User: What chemical problem does this site pose for a binder? The target is a MarR-family DNA-binding transcriptional regulator from Ferrimonas, and the binder is a nanobody.

Target sequence: MAQAQLSKLMDAVEIFRDVYSEIPPQTCLMFMQVCQEEGCSIKDLQERFEMSQASASRNARLLSDRVHSGRQGLGLVELRIDEQDYRIKRAYLTEKGREIRDRLTNIV

Starting nanobody: EVQLVESGGGVVQPGGSLRLSCAASGFTFSIYGMSWVRQAPGKGPEWVSRIYGADGAAYYADSVKGRFTISRDNSKNTLYLQMNSLRPEDTALYYCARWSLGREKYYSSSQGTLVTVSS

The two are predicted to dock like this:
């Protein structure tokens, strides 16, 4: 029982590491929260996981299609500006993101 | 439907170089780690190198460190192995593999590409 449960946790971590070998834990948490609630704002994620504004922004960019300095992001989420308040960005899964979600949920 | 097709093998003299390619299809290449594995005549498979999907972090078996370089081009769904300073003990059938969890690995659907190092 306990070994099988730990093996599932290791598998979930390895799914993330296959994409990005040194993926930050906060990036994984943010992604999984988007999987549970697409459309959640970056501010909601920041508050949920007690992140600084800079950290939340950095992790959200890593999950999206770009990071700073032109380096490509992971492409797992799409950030959309809220139609009613353009200061709010909301995260949605991409096709790649949905594939990762499905692999994670297939384990657990 | 996952297909991994290797190419670029051949016969070279010791000290020579070869570049292997692995064309991938049937899966989202950029979200999986990839590996090169080789099998010398009469021996079991030997892991050679691994590369991660997005950050390009690469790892090598001690026997090839400094001589081999793994790389990938996610826009072309292609994995590469640059092999320099080849030695007779590098003679083997080389194949690529999709690395995902130790028990869910997917190996090449082809016979690999043969590298022969001899004078």

Reply: The site spans helices and neighbouring loops, and it mixes charges with nonpolar groups. The target's acidic Asp11, Glu14, Asp18 and Glu99 lie alongside its basic Arg17, Lys96 and Arg103 and its hydrophobic Val19, Leu74 and Ile100. A binder has to displace water from this surface while giving the polar groups it buries new partners.

Numbering runs sequentially along each chain and follows no antibody scheme. All structures and changes in binding here are computed, not measured.

User: Does I31N leave the target bound more firmly than the starting design, our first baseline, does?

Reply: No, the prediction is less firmly. The binder's Ile31, in the recognition loop CDR1, rests against the target's Val19, Glu99 and Ile100. With asparagine, no reliable bound structure emerges, so the loss of nonpolar contact is only a plausible cause. The baseline stays.

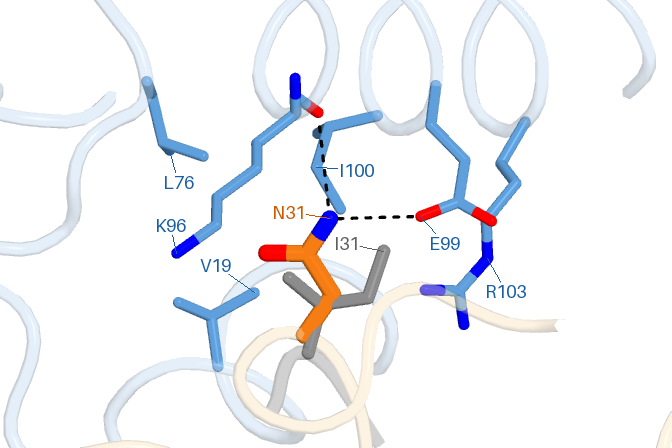
I31N near target Val19, Glu99 and Ile100, with the old side chain gray, the new one orange and target residues blue. Only one of the repeated predictions is pictured each time, with dashes for its possible hydrogen bonds; the text follows the consensus of the predictions, so the two can differ.

User: Is the S30W design predicted to be the better binder?

Reply: No, it is predicted to be far worse. Ser30, in CDR1, hydrogen-bonds to the target's Lys96. Tryptophan replaces the small hydroxyl with a bulky ring that may not fit, and the binder's placement becomes uncertain.

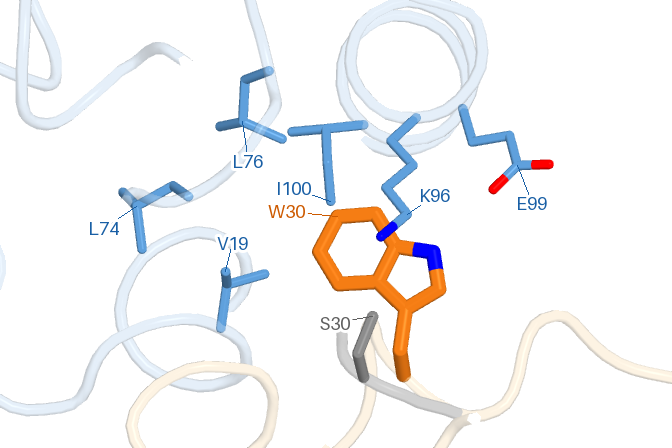
S30W with target Val19, Lys96 and Glu99.

User: Does L101T compromise recognition of the target?

Reply: No, predicted recognition is essentially unaffected. Leu101, in CDR3, lies against the target's Asp11, and the smaller, more polar threonine does too. That contact apparently does not need leucine's full bulk, but with no gain the baseline keeps leucine.

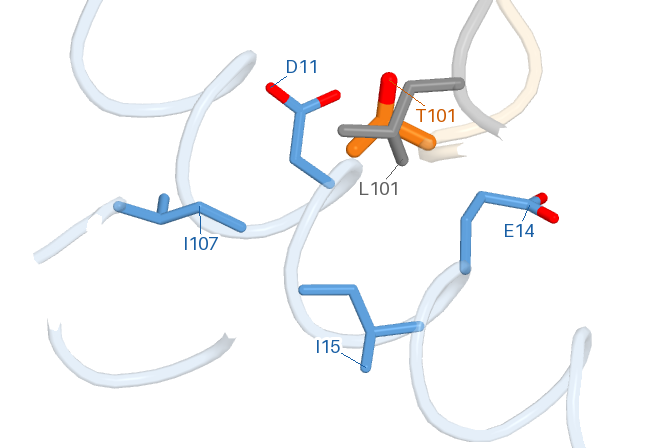
L101T with target Asp11, Glu14 and Ile15.

User: With R50Y, would the binder hold the target more firmly?

Reply: No, its computed hold is much weaker. Arg50, at the base of CDR2, forms a salt bridge with the target's Asp18. The tyrosine design has no trustworthy bound arrangement, perhaps because a neutral ring cannot replace that charge pairing.

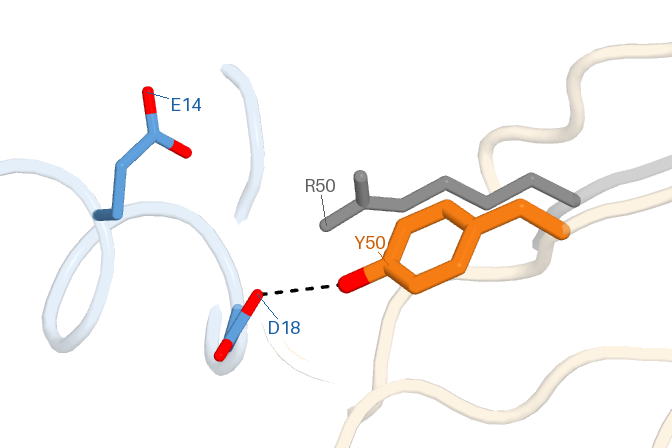
R50Y with target Glu14 and Asp18.

User: Would the I31R design outcompete the baseline for the target?

Reply: No, it is expected to lose by a wide margin. The binder's compact Ile31 gives way to a long, charged side chain, and the complex cannot be modelled with confidence. Arginine may be hard to accommodate between the target's Val19 and Ile100, with its positive Lys96 nearby.

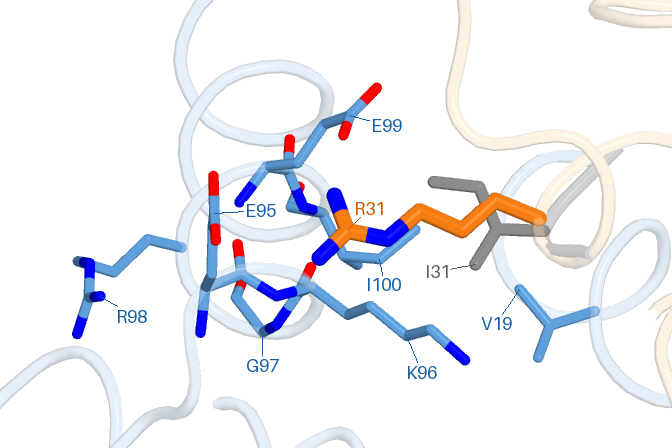
I31R laid onto the earlier design's pose, with target Val19, Lys96, Glu99 and Ile100.

User: Does G53T damage the interface?

Reply: Yes, predicted binding suffers severely. Gly53, in CDR2, makes a backbone-to-backbone hydrogen bond with the target's Asp18, which requires the main chains to come close. Branched threonine could obstruct that approach or bend the loop, though its structure is too uncertain to tell.

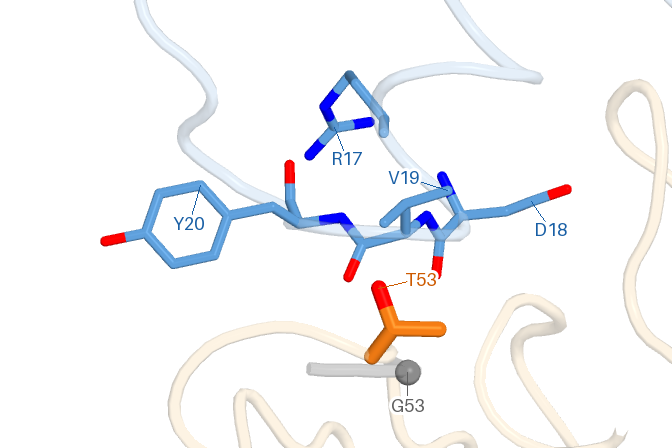
G53T laid onto the earlier design's pose, with target Arg17, Asp18 and Val19.

User: Does D55T leave the target bound more firmly than the baseline does?

Reply: No, far less firmly, by prediction. Asp55, in CDR2, touches the target's loop residues Tyr20 and Ser21 and hydrogen-bonds to both the backbone and side chain of that serine. Threonine yields no dependable complex, and its hydroxyl probably cannot reproduce the carboxylate's bonding geometry.

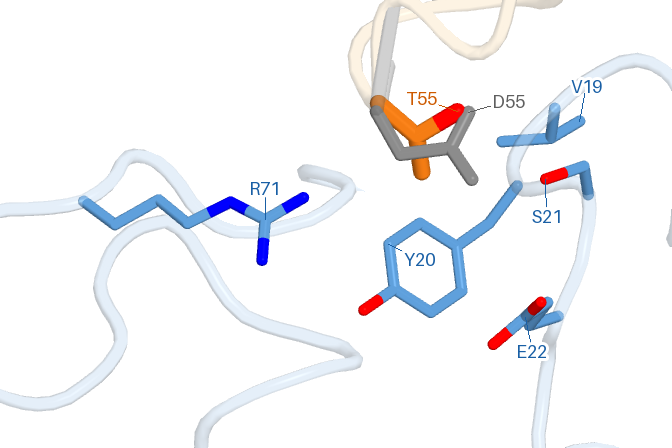
D55T laid onto the earlier design's pose, with target Tyr20 and Ser21.

User: Is R50G predicted to give the better binder?

Reply: No, it is predicted to be much worse, with no settled placement on the target. Glycine removes the side chain that pairs with the target's Asp18. Since both a large and a tiny neutral replacement do badly, the missing positive charge is a likely common cause.

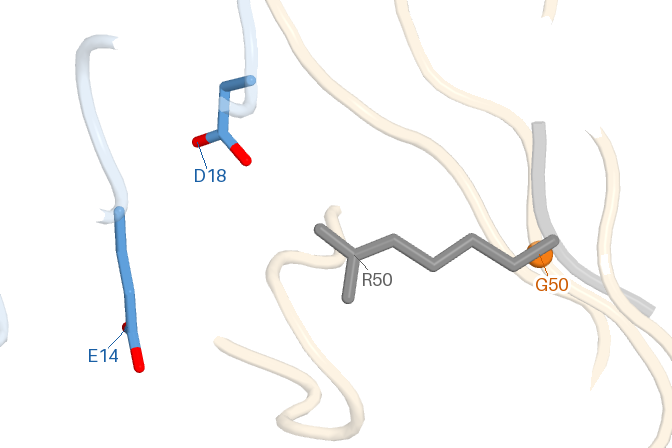
R50G with target Glu14 and Asp18.

User: Does G33R compromise recognition?

Reply: No, predicted recognition improves, and this design becomes the baseline. Gly33, in CDR1, only grazes the target's Asp18. Arginine reaches out to form salt bridges with the target's Glu14 and Asp18, about a helical turn apart, and hydrogen-bonds to the backbone of that glutamate.

These gains seem to outweigh the costs: the new charge sits near the target's positive Arg17, and the binder's Ser100 loses its hydrogen bond to the target's Arg103.

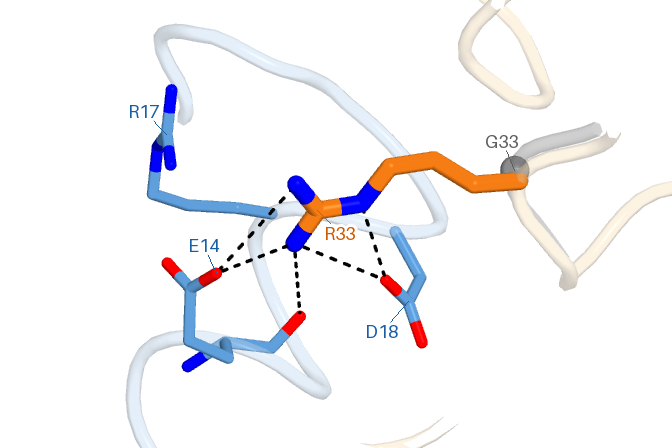
G33R with target Glu14, Arg17 and Asp18.

User: Would adding Y52P make the binder hold on more firmly?

Reply: No, the predicted hold is far weaker. In this baseline, Tyr52 of CDR2 lies against the target's Arg17 and Ser21 and hydrogen-bonds to that arginine. Proline lacks the aromatic ring and hydroxyl, and it constrains the backbone. Either change could matter, but there is no reliable structure to separate them.

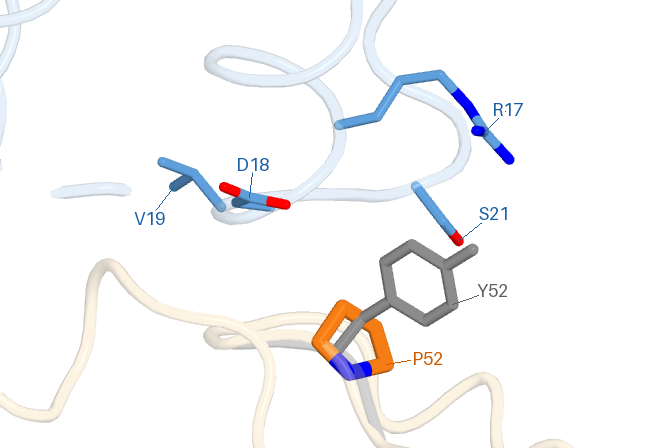
Y52P with target Arg17, Asp18 and Ser21.

User: Would the A54M design outcompete the baseline?

Reply: Yes, the prediction suggests it would, and the mutation is carried forward with G33R. Ala54, in CDR2, hydrogen-bonds through its backbone to the backbone of the target's Val19. Methionine keeps that bond and adds packing against the target's Val19 and Leu74. Its flexible, nonpolar chain seems to cover hydrophobic surface that alanine cannot reach.

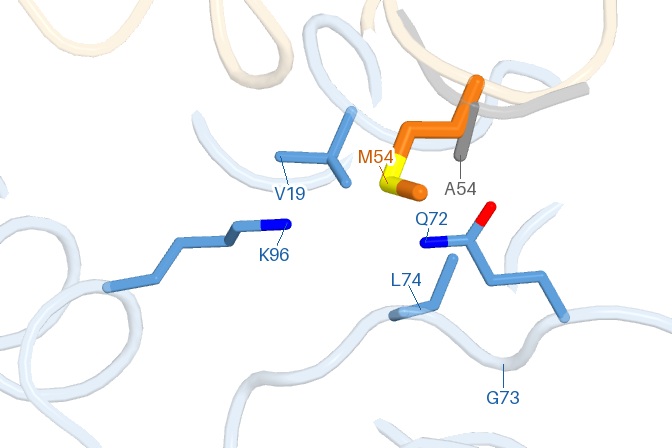
A54M with target Val19, Gln72 and Leu74.

User: Does L101M damage the interface?

Reply: No, predicted binding holds at about the same level. Methionine at this CDR3 position touches the target's Asp11, just as leucine and threonine do, which suggests a tolerant contact. The baseline is unchanged.

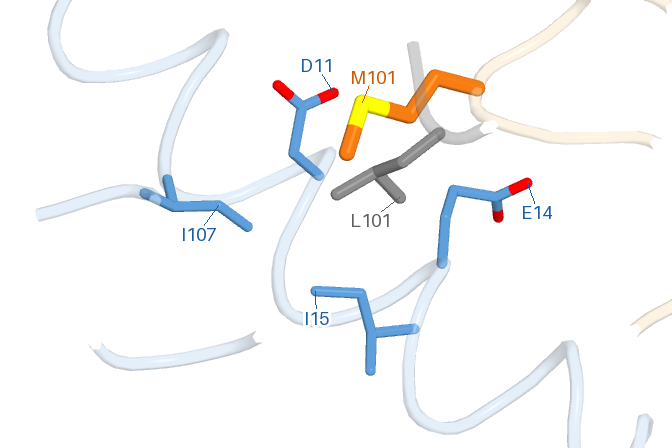
L101M with target Asp11, Ile15 and Ile107.

User: On the present baseline, does I31N leave the target bound more firmly?

Reply: Yes, more firmly in the prediction, making this the new baseline. Here the binder's Ile31 touches the target's Val19, Lys96, Glu99 and Ile100, and its backbone hydrogen-bonds to the target's Arg103. Asparagine swaps the packing on Glu99 for a hydrogen bond, keeps the other contacts, and also bonds to the backbone of the target's Lys96. The binder's Tyr32 now settles against the target's Glu99.

The same mutation is unfavorable in the starting design. G33R and A54M may steady the binder enough for the amide to find its partners, though their separate roles in this reversal are unknown.

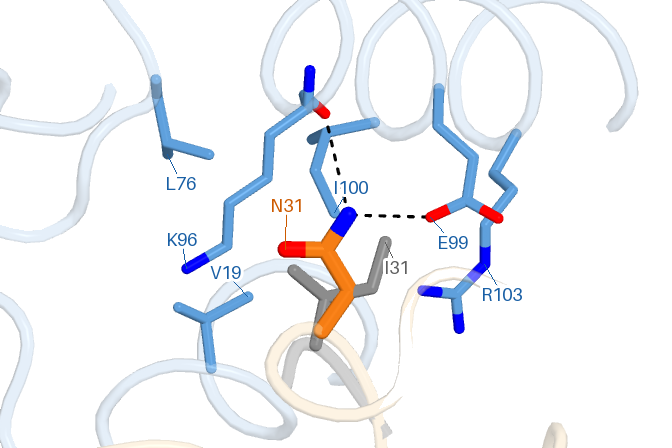
I31N with target Val19, Lys96, Glu99, Ile100 and Arg103.

User: Is the S30E design predicted to bind better?

Reply: No, it is predicted to bind worse, so serine stays. The hydrogen bond from the binder's Ser30 to the target's Lys96 becomes a salt bridge with added packing, but the binder's Asn31 loses its packing on that lysine. The charge pair may not repay that disturbance and the cost of stripping water from glutamate.

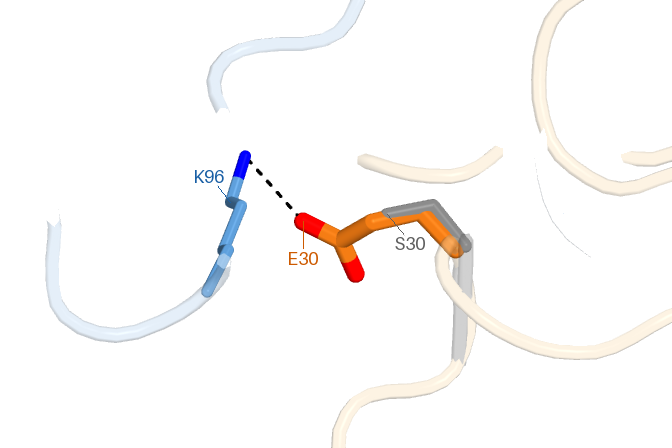
S30E with target Lys96.

User: Does M54Y compromise recognition?

Reply: Yes, predicted recognition is compromised. In this baseline, the binder's Met54 nestles against the target's Val19, Gln72 and Leu74. Tyrosine keeps the backbone bond to Val19, touches the target's Tyr20, Leu62, Gln72, Gly73 and Leu74, and hydrogen-bonds to the target's Arg71 and Gln72 backbone.

However, packing on Val19 disappears, as does that of the binder's Asn31 on target Lys96 and the binder's Asp55 on target Ser21. The rigid ring seems to gain its contacts at the expense of the surrounding fit.

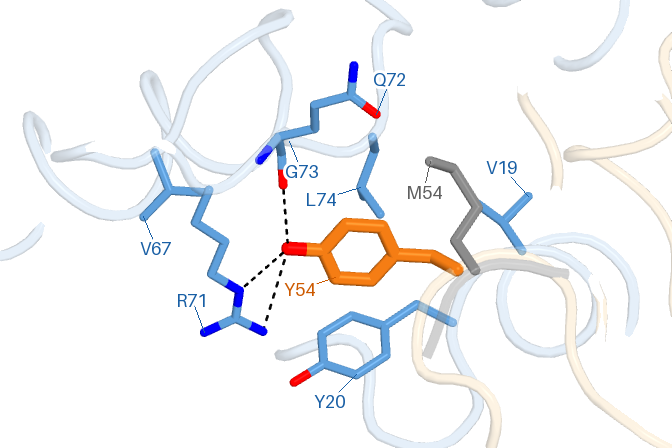
M54Y with target Val19, Tyr20, Arg71, Gln72 and Leu74.

User: With T28Q, would the binder hold the target more firmly?

Reply: No, it is expected to hold about as firmly as before. Thr28, in CDR1, touches the target's Lys96 and hydrogen-bonds to its Glu99. Glutamine touches both and uses its own backbone to bond to the glutamate. The exchange looks even, and threonine stays.

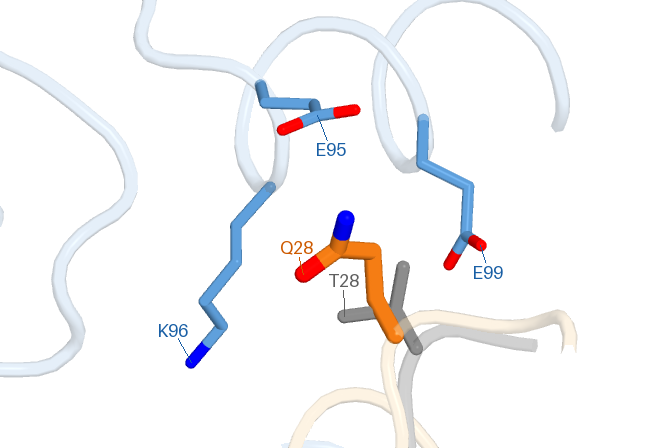
T28Q with target Glu95, Lys96 and Glu99.

User: Would the N31W design outcompete the baseline?

Reply: No, it is predicted to lose heavily, and its bound position is unresolved. The binder's Asn31 fits among the target's Val19, Lys96 and Ile100 while bonding to the lysine's backbone and to the target's Glu99. Tryptophan is probably too large for that space and unable to mimic the amide's bonds.

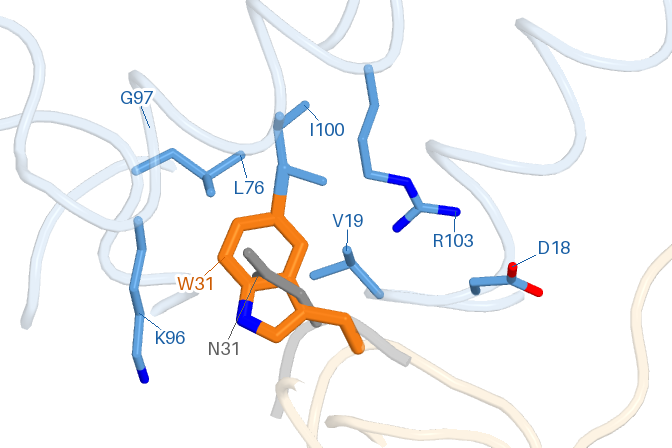
N31W with target Val19, Lys96, Ile100 and Arg103.

User: Does N31G damage the interface?

Reply: Yes, predicted binding suffers, so asparagine stays. Of this position's contacts, glycine retains only the backbone hydrogen bond to the target's Arg103. The binder's Tyr32 and Tyr52 also lose their packing on the target's Glu99 and Asp18, respectively, suggesting that asparagine helps seat both loops.

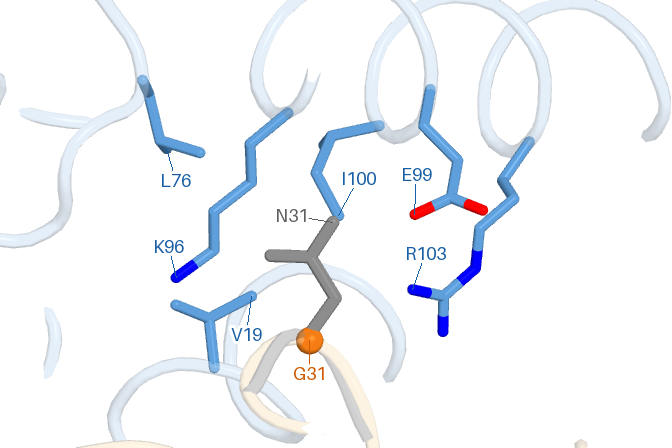
N31G with target Val19, Lys96, Glu99 and Arg103.

User: Which design is best overall?

Reply: It is the one carrying G33R, A54M and I31N. It is predicted to bind far better than the starting nanobody, and its interface is modelled with confidence.

Final sequence: EVQLVESGGGVVQPGGSLRLSCAASGFTFSNYRMSWVRQAPGKGPEWVSRIYGMDGAAYYADSVKGRFTISRDNSKNTLYLQMNSLRPEDTALYYCARWSLGREKYYSSSQGTLVTVSS

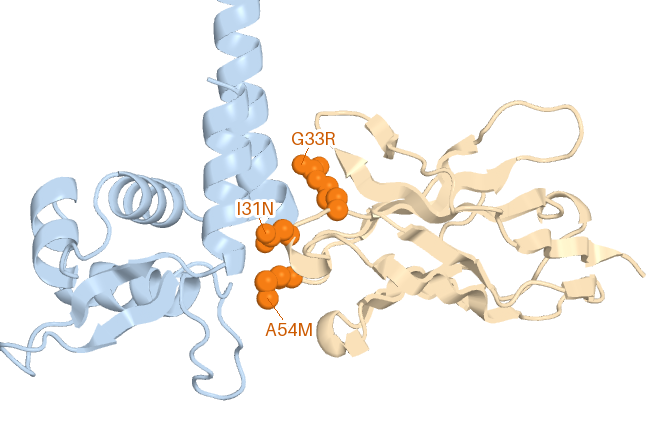
The whole final complex, with the target pale blue, the binder pale orange and the side chains changed by I31N, G33R and A54M as orange spheres.

User: What does this target want from a binder?

Reply: The predictions favor an interface carried mainly by CDR1 and CDR2. The target's Glu14 and Asp18 call for positive charge, which the binder's Arg33 supplies. Replacing the binder's Arg50 is very costly in the starting design, although its salt bridge is absent from the final model, so its role there is uncertain.

Along the target's Arg17 to Ser21 stretch, the favored binder has aromatic Tyr52, Gly53 for a close backbone approach, flexible nonpolar Met54, and the Asp55 carboxylate for hydrogen bonding. The predictions argue against proline at 52, threonine at 53 or 55, and tyrosine at 54.

Facing the target's Lys96 and Glu99, they favor small polar binder residues: Ser30 and, once Arg33 and Met54 are present, Asn31. They disfavor tryptophan at either position, glutamate at 30, and arginine or glycine at 31. Binder positions 28 and 101 tolerate the replacements tried without benefiting from them. Across this site, the predictions favor side chains that add complementary contacts while preserving the fit of their neighbours.